Side-chain substitutions in a minibinder for a NUDIX domain protein

The target is a NUDIX domain-containing protein from Alphaproteobacteria.

Target sequence: MTDQPIAHTKDGRPLFDNTPTVVVMLVRHTGSLLVIRRANEPGAGKLGLPGGYHMRGEIWQQAGAREVAEETGYVLELPELIEQVQELVTDEYGNNLVIARYDGPIHHDSAVKQEGETLECMWVSWAGLPDDWAFPLHYAAAKTELES

Starting binder sequence: RRRTRRGRRLRRYLGALVLASRKRDVETMKKIVERYLRGEEPDDYDTEDYESYFDSMSDEELESLMERVARRLQ

This is the structural model for those sequences.
């Protein structure tokens, strides 16, 4: 099997039907974990961790921080602290799922949140961890993080 | 909220790091870390807007965070 492009950009860069990377963030602050309620399928109305596709032009740590900001309004103020990968795994949709930790300074800025990305976000603890999660991998990661 | 001299010093350093990080100015971040490691007082950065980001952290947590940033940038 050889890699063949499926298209080219207007300036000639080849595009491949390769496996995408999704970065999902375990954002921990004062012992609690940041969780979203998904607005869109798959898993609309259920819980997940903030995250999304790693896009061209950014490193994966930037992708994780960007998705947290877009989905929740929380800005990760020192993204240089994103270094611990809890897990790298192929998810049920075939994505390379990077689950990474951040426990540095944050602040909330509603201006950076994109409307329609999530129904709500919340801070959860081990004792109050809901069980209505869209993805088993996110739920397992959240439990592992809160147990530590 | 209780602020000690140690905590105020750490918040000023961390605030300066946030400011430099937002500008993607890694060289300034390294200079800030070097000054911290020399035991000096933080430089005169305008950090007032960012110091409140750290209000929920103890002095021990602030120091731990500062040491982690220092390790990453050495």
């Amino acid at each position: 099997m050889t890699d063949q492009p499926i298209a080219h950009t207007k300036d000639g860069r080849p595009l491949f039907d390769n496996t995408p990377t999704v970065v999902v963030m375990l954002v921990r602050h004062t012992g609690s974990l940041l969780v979203i309620r998904r607005a869109n399928e798959p898993g609309a109305g259920k819980l997940g961790l903030p995250g999304g596709y790693h896009m061209r032009g950014e490193i994966w740590q930037q992708a994780g921080a960007r998705e947290v900001a877009e989905e929740t309004g929380y800005v990760l103020e020192l993204p240089e602290l994103i270094e611990q990968v809890q897990e790298l795994v192929t998810d049920e949709y075939g994505n390379n799922l990077v689950i990474a930790r951040y426990d540095g300074p944050i602040h909330h800025d509603s201006a950076v949140k994109q409307e329609g990305e999530t129904l709500e976000c919340m801070w959860v603890s081990w004792a109050g961890l809901p069980d209505d999660w869209a993805f088993p991998l996110h739920y397992a990661a959240a439990k592992t993080e809160l147990e530590s | 909220r209780r602020r000690t001299r140690r905590g105020r010093r750490l918040r000023r350093y961390l605030g300066a790091l946030v400011l430099a990080s937002r500008k993607r100015d890694v060289e300034t971040m390294k200079k800030i870390v070097e000054r911290y490691l020399r035991g000096e007082e933080p430089d005169d950065y305008d950090t007032e807007d960012y110091e409140s980001y750290f209000d929920s952290m103890s002095d021990e947590e602030l120091e731990s965070l500062m040491e982690r940033v220092a390790r990453r940038l050495q």

All structures and binding outcomes here are computed predictions, and none comes from an experiment.

Candidate 1. The mutation R72V replaces an arginine in binder helix 4 that lies against target E83, forms a salt bridge with it and hydrogen-bonds to the backbone of target E80. According to the structural model, R72V increases binding to the target. The valine rests against target E80, and binder R24 gains a contact with target Q62. A compact side chain may cost less to immobilize than a flexible arginine, offsetting the lost polar bonds. This candidate becomes the parent sequence, the basis for further mutation and comparison.

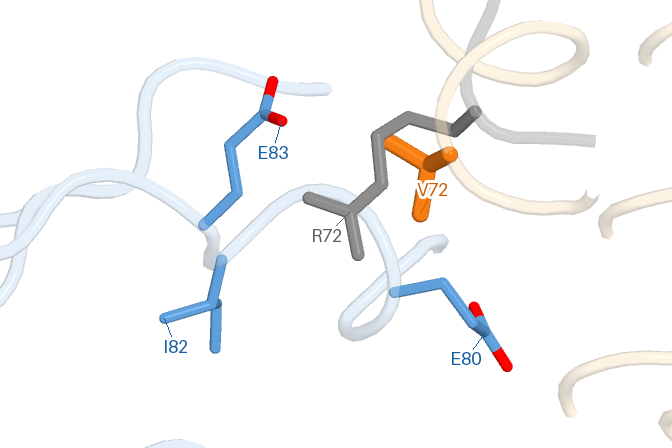
R72V beside target E80, I82 and E83, with the old side chain in gray, the new one in orange and target residues in blue. In every panel, a dashed line is a polar contact in that particular model; the text goes by what most predictions agree on, which may be fewer bonds.

Candidate 2. R22K and R68K exchange two arginines for lysines. In the parent sequence, R22 in helix 1 forms a salt bridge with target E77, while R68 in helix 4 touches target L81 and pairs with target D103. Our model suggests that the double mutation hinders recognition of the target. Both lysines preserve these interactions, although binder R24 loses contact with target Q62. The local contacts do not explain the decline, and neither mutation can be blamed alone. The parent sequence is retained.

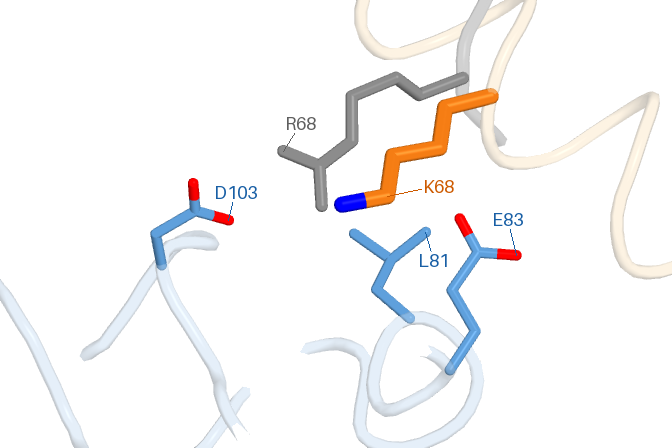
R68K with target L81, E83 and D103.

Candidate 3. L73K puts a positive charge in helix 4, where the leucine only grazes target E80. What happens to predicted binding with L73K is that it goes down. The lysine makes fuller contact with target E80 but forms no salt bridge. Leucine's hydrophobic bulk may be worth more here than a charge that merely lies near an acid. The mutation is set aside.

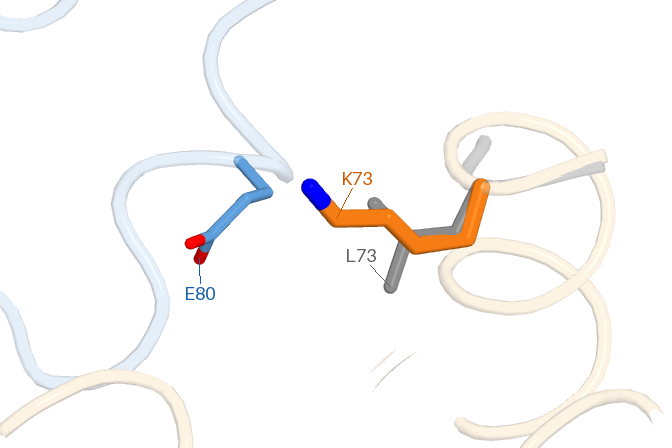
L73K next to target E80.

Candidate 4. V18N introduces a polar amide in helix 1, where the valine sits against target E77 and L78. According to the structural model, V18N greatly decreases binding. The binder can no longer be placed reliably on the target, so its new contacts are unknown. Asparagine is close to valine in size, which suggests that the site depends on valine's nonpolar surface or its particular shape. V18 stays.

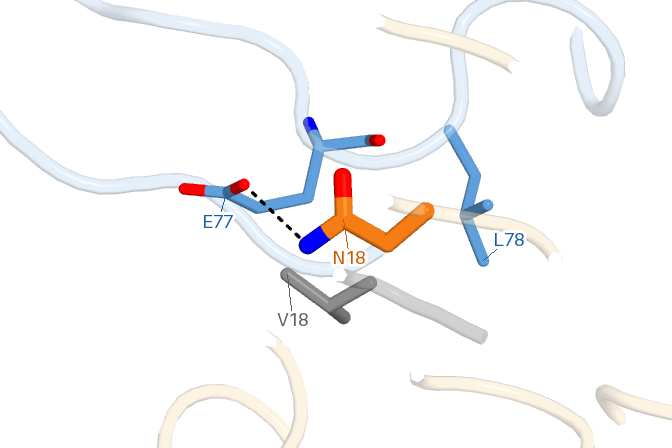
V18N with target E77 and L78.

Candidate 5. R24N changes a binder loop residue that touches target Q62, and V72K changes the helix 4 valine that touches target E80. Our model suggests that together they have little effect on recognition. N24 makes no lasting contact, K72 lies against target L81, and the hydrogen bond from binder S21 to target E80 disappears. The new packing may compensate for the losses, but the separate effects are unresolved. The parent sequence is unchanged.

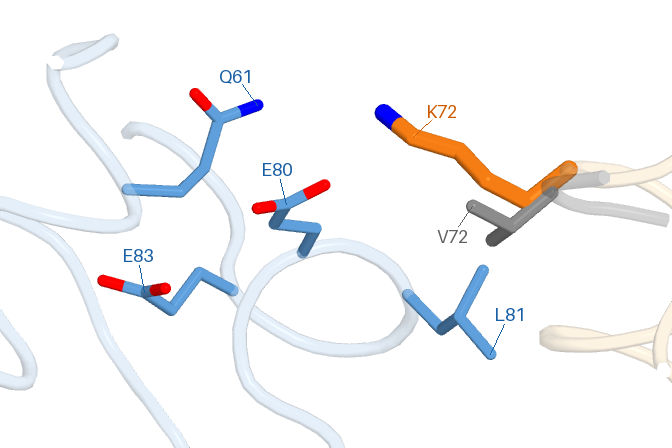
V72K among target Q61, E80, L81 and E83.

Candidate 6. M29I alters the helix 2 methionine that leans on target E80. Predicted binding falls sharply with this mutation, and no dependable arrangement of the complex emerges. Both residues are hydrophobic, so shape is the likelier cause. Methionine is long and pliable, whereas isoleucine branches next to the backbone and may either fall short of the target or crowd its own neighbors. The methionine is kept.

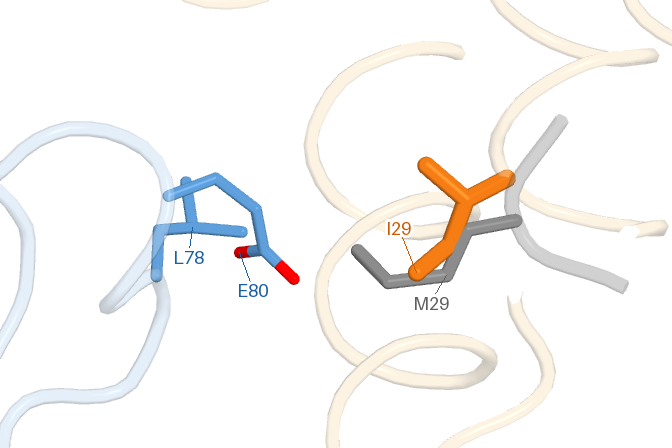
M29I near target L78 and E80.

Candidate 7. R24E reverses the charge of the loop residue touching target Q62, while R68Y replaces the helix 4 arginine that contacts target L81 and pairs with target D103. According to the structural model, the pair strongly decreases binding. The binder's position becomes uncertain. Removing two positive charges and adding a negative one plausibly suits this acidic surface poorly, although the share of each mutation is unknown. Neither is carried forward.

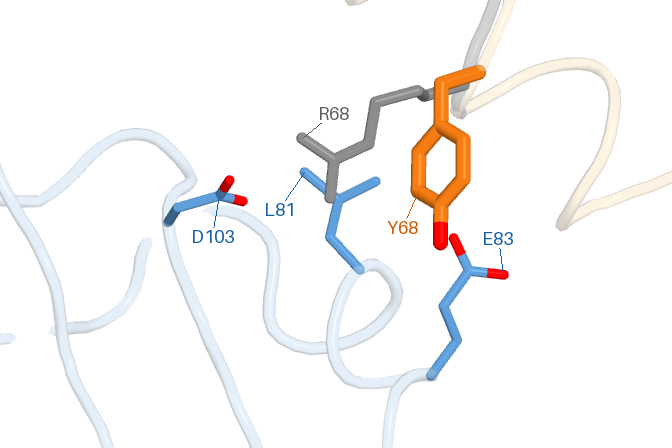
R68Y with target L81, E83 and D103, the variant superimposed on the pose of the parent sequence.

Candidate 8. S21A removes the hydroxyl through which this helix 1 serine hydrogen-bonds to target E80. Our model suggests that S21A severely hinders recognition, leaving no well-defined complex. Alanine is small and favors helices, so the missing hydroxyl is the probable cause. Candidate 5, however, loses the same hydrogen bond at little net cost while keeping the serine, so that bond alone may not explain the result. S21 remains.

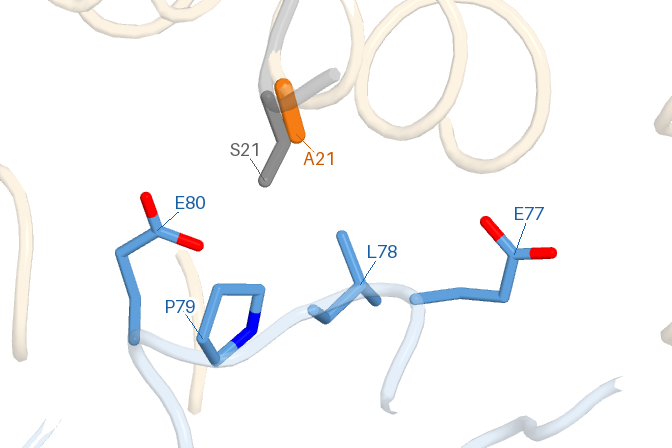
S21A beside target E77, L78, P79 and E80.

Candidate 9. V18L enlarges the helix 1 residue that meets target E77 and L78, and S56D adds an acid at a binder loop position with no persistent target contact. With these two mutations, predicted binding goes down steeply. The model finds no convincing placement for the binder. The location of V18 makes it the more natural suspect, but extra negative charge could also be unfavorable near an acidic site. Both mutations are dropped.

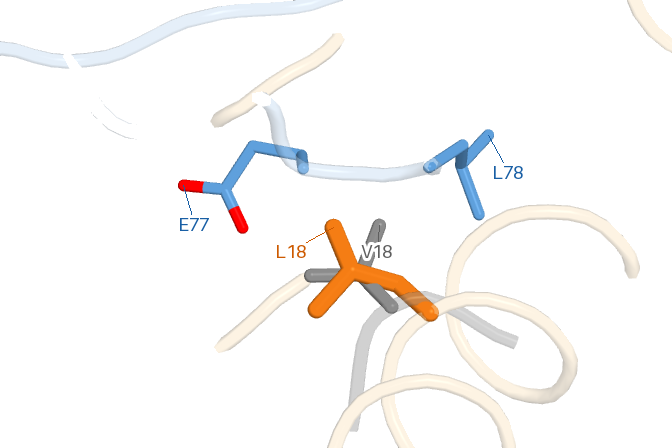
V18L with target E77 and L78.

Candidate 10. L17A and R22K both fall in helix 1, where L17 only brushes target L78 and R22 forms a salt bridge with target E77. According to the structural model, the combination increases binding. A17 still only brushes target L78, K22 keeps the salt bridge, and binder L73 now settles against target E80. A smaller residue at position 17 might let the helices adjust, but neither mutation is tested alone, and R22K also occurs in the less favorable candidate 2. Both join R72V in the parent sequence.

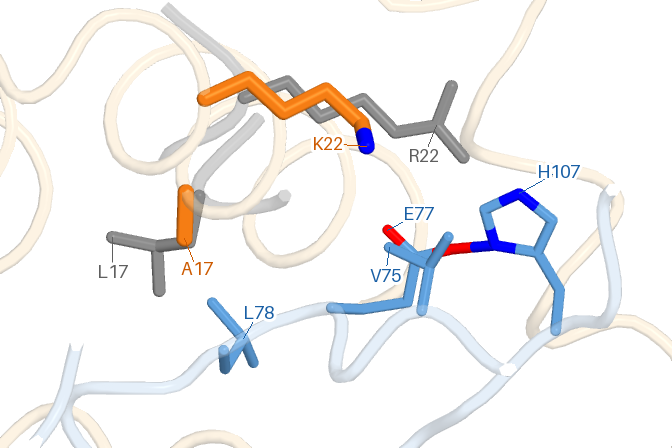
R22K and L17A with target V75, E77, L78 and H107.

Candidate 11. V18L is now made alone, in a parent sequence whose valine still contacts target E77 and L78. Our model suggests that it greatly hinders recognition. No reliable binding geometry is found. Leucine is thus sufficient for a large predicted loss in this background, without the S56D of candidate 9. Hydrophobicity alone appears inadequate at position 18, where the longer, differently branched leucine probably fits poorly. The valine is retained.

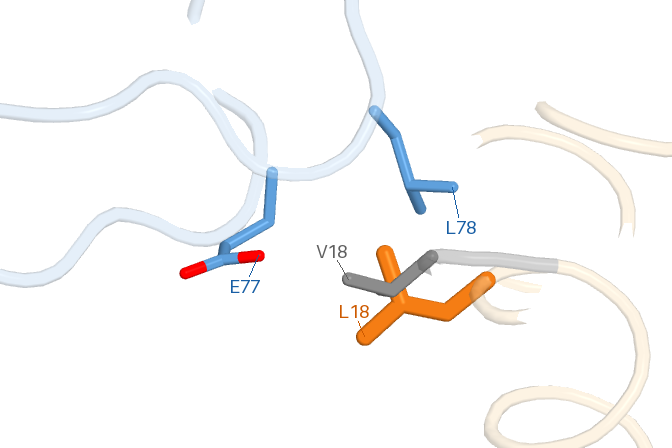
The single mutation V18L beside target E77 and L78.

Candidate 12. V18H substitutes an imidazole ring for the same valine, facing target E77 and L78. What happens to predicted binding is that it drops far below that of the parent sequence. The complex is again too uncertain for contacts to be assigned. Histidine can in principle hydrogen-bond to a glutamate, but its size and polarity seem ill suited to a site that accommodates valine. The mutation is not adopted.

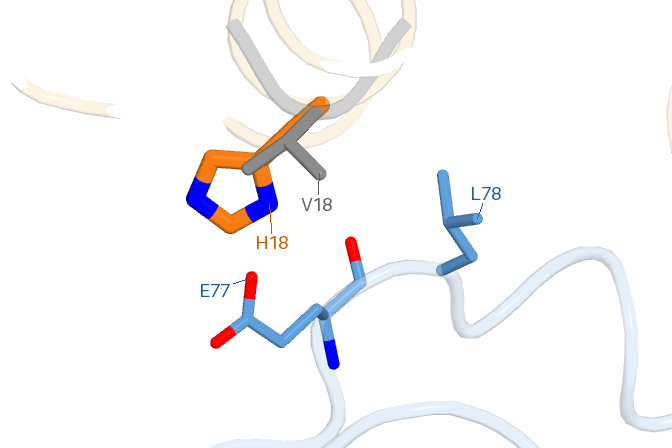
V18H with target E77 and L78.

Candidate 13. R68L replaces the helix 4 arginine, which in the current parent sequence lies along target L81 and forms salt bridges with target E83 and D103. According to the structural model, R68L sharply decreases binding. The binder has no trustworthy position on the target. Leucine could offer nonpolar surface to target L81 but cannot pair with either acid, so the loss of charge and reach is a likely cause. R68 is kept.

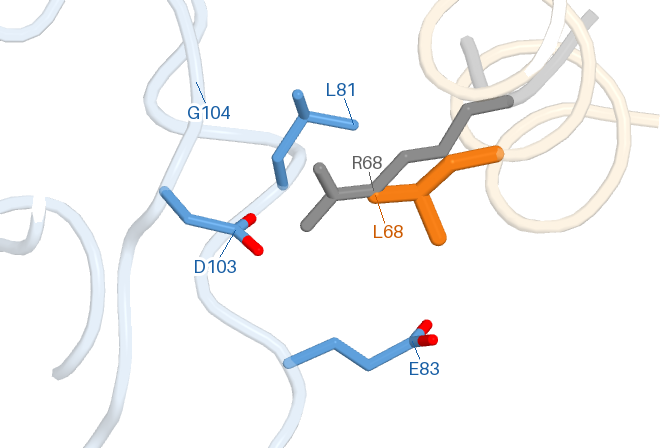
R68L among target L81, E83, D103 and G104.

Candidate 14. L65Y places an aromatic ring in helix 4, where the leucine touches target P105. Our model suggests that L65Y strongly hinders recognition. The tyrosine nevertheless reaches target L81 and G104 as well as P105, so the contacts do not account for the result. The larger ring may strain the packing or bury its hydroxyl without a partner. The parent sequence stands.

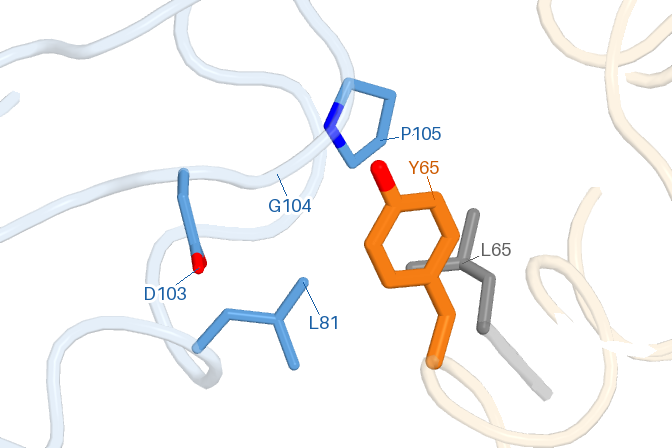
L65Y with target L81, D103, G104 and P105.

Candidate 15. Y53R exchanges the helix 3 tyrosine, which rests on target E77 and H107, for arginine. With Y53R, predicted binding goes up. The arginine preserves both contacts and adds a salt bridge to target E77. Its flat guanidinium group and aliphatic stem probably stand in for the ring as a packing surface while supplying a complementary charge. Y53R enters the parent sequence.

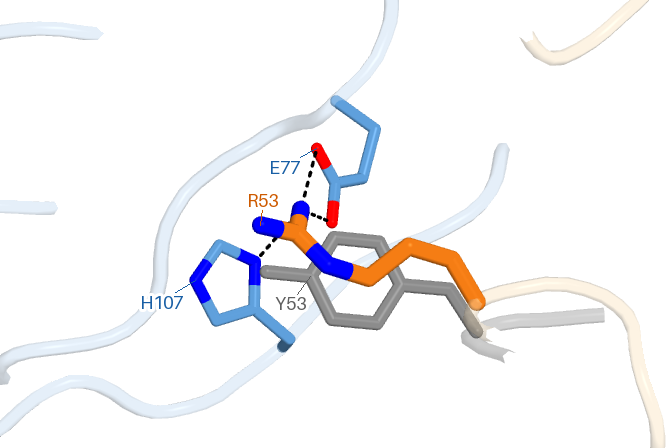
Y53R beside target E77 and H107.

Candidate 16. R53K shortens the helix 3 residue that touches target H107 and pairs with target E77, while L73R replaces the helix 4 leucine lying on target E80. According to the structural model, the two together greatly decrease binding. K53 keeps the packing and salt bridge with target E77 and trades packing on target H107 for a hydrogen bond. R73 still touches target E80, but binder R68 loses its salt bridge to target E83. A cost for charge at position 73 would agree with candidate 3, though R53K may also contribute. Neither is kept.

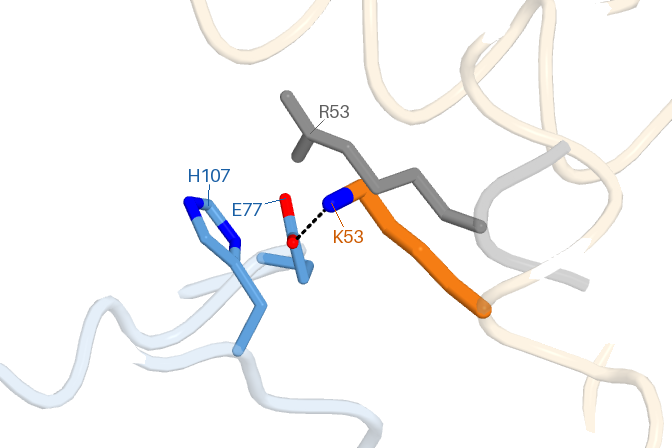
R53K with target E77 and H107.

Candidate 17. E60D shortens an acidic side chain in helix 4 that has no stable contact with the target. Our model suggests that E60D leaves recognition essentially unaffected. The aspartate likewise finds no lasting partner, as is reasonable for a change that conserves charge outside the interface. The parent sequence keeps E60.

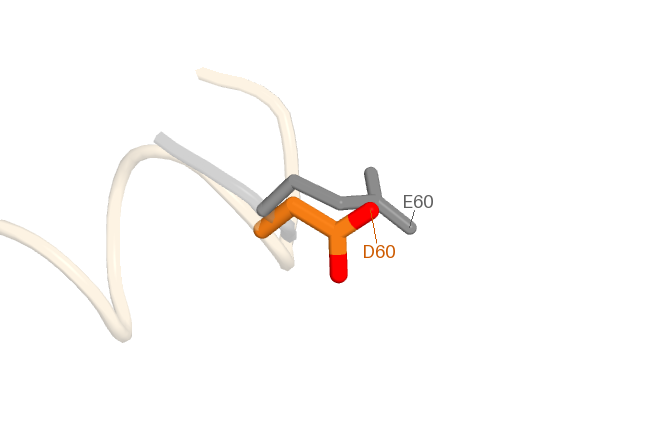
E60D, with no target residue near enough to be drawn.

Candidate 18. V18M puts a long, flexible side chain in place of the helix 1 valine that meets target E77 and L78. Predicted binding goes down by a wide margin. Methionine touches the same residues, but binder F54 loses contact with target P105, binder L73 parts from target E80, and binder R68 no longer pairs with target E83. The extra length seems to displace other parts of the interface, consistent with a close fit around valine. V18 is retained.

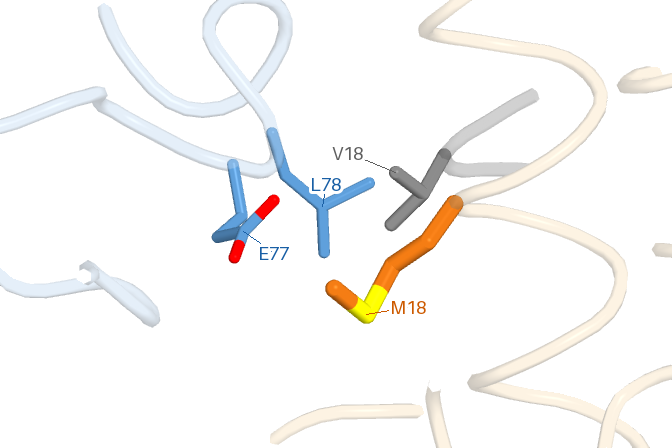
V18M beside target E77 and L78.

Candidate 19. M29Y replaces the helix 2 methionine that contacts target E80, and L65M replaces the helix 4 leucine that contacts target P105. According to the structural model, this pair severely decreases binding. No credible complex is obtained. Both positions are sensitive to single substitutions, as candidates 6 and 14 show, so altered shape at either could be responsible. Neither mutation is carried forward.

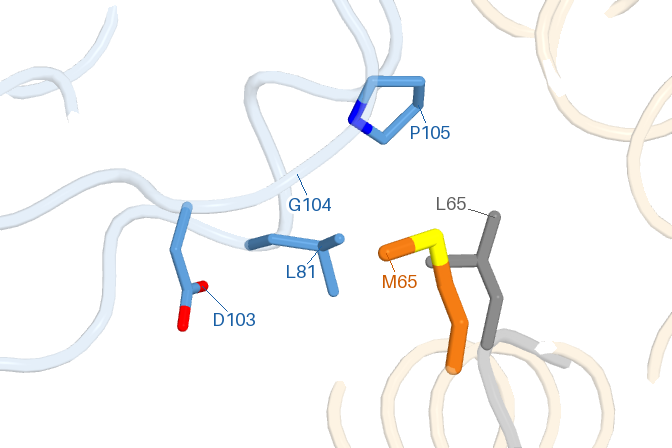
L65M with target L81, D103, G104 and P105.

The best design overall is candidate 15, which carries L17A, R22K, Y53R and R72V. It is predicted to bind far better than the starting sequence, and its interface is modelled with confidence.

Final binder sequence: RRRTRRGRRLRRYLGAAVLASKKRDVETMKKIVERYLRGEEPDDYDTEDYESRFDSMSDEELESLMERVARVLQ

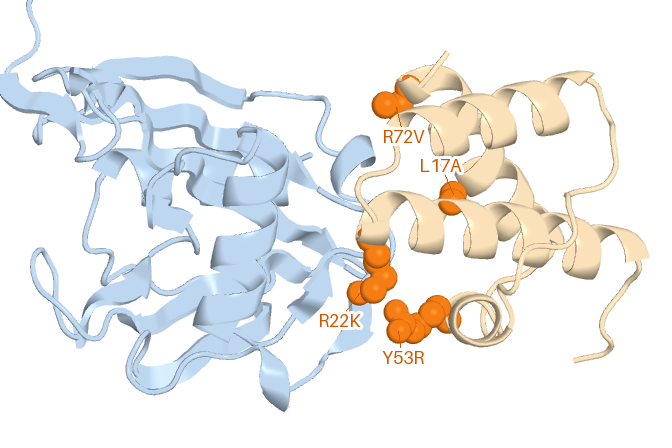
The whole final complex, with the target in pale blue, the binder in pale orange and the side chains changed by L17A, R22K, Y53R and R72V as orange spheres.

The predictions favor a binder that meets this acidic surface with well-placed positive charges. Binder R53 pairs with target E77 while lying against target H107. Binder R68 pairs with target E83 and D103, and also rests on target L81 and hydrogen-bonds to its backbone. Binder R71, which is never varied, adds a salt bridge to target E83. Positive charge is not favored everywhere: at binder position 72, valine, which touches target E83 in the final complex, is preferred to arginine, and at position 73 leucine is preferred to lysine against target E80.

The predictions also favor closely fitted uncharged residues. These are the binder's small V18 against target E77 and L78, the S21 hydroxyl and flexible M29 at target E80, and L65 at target P105. Binder F54, also unvaried, touches target P105, and binder R24 reaches target Q62. A17 and K22 are supported only as a pair. The changes to avoid in the binder are a larger or more polar residue at position 18, loss of the hydroxyl at 21, isoleucine at 29, tyrosine at 65 and removal of the positive charge at 68.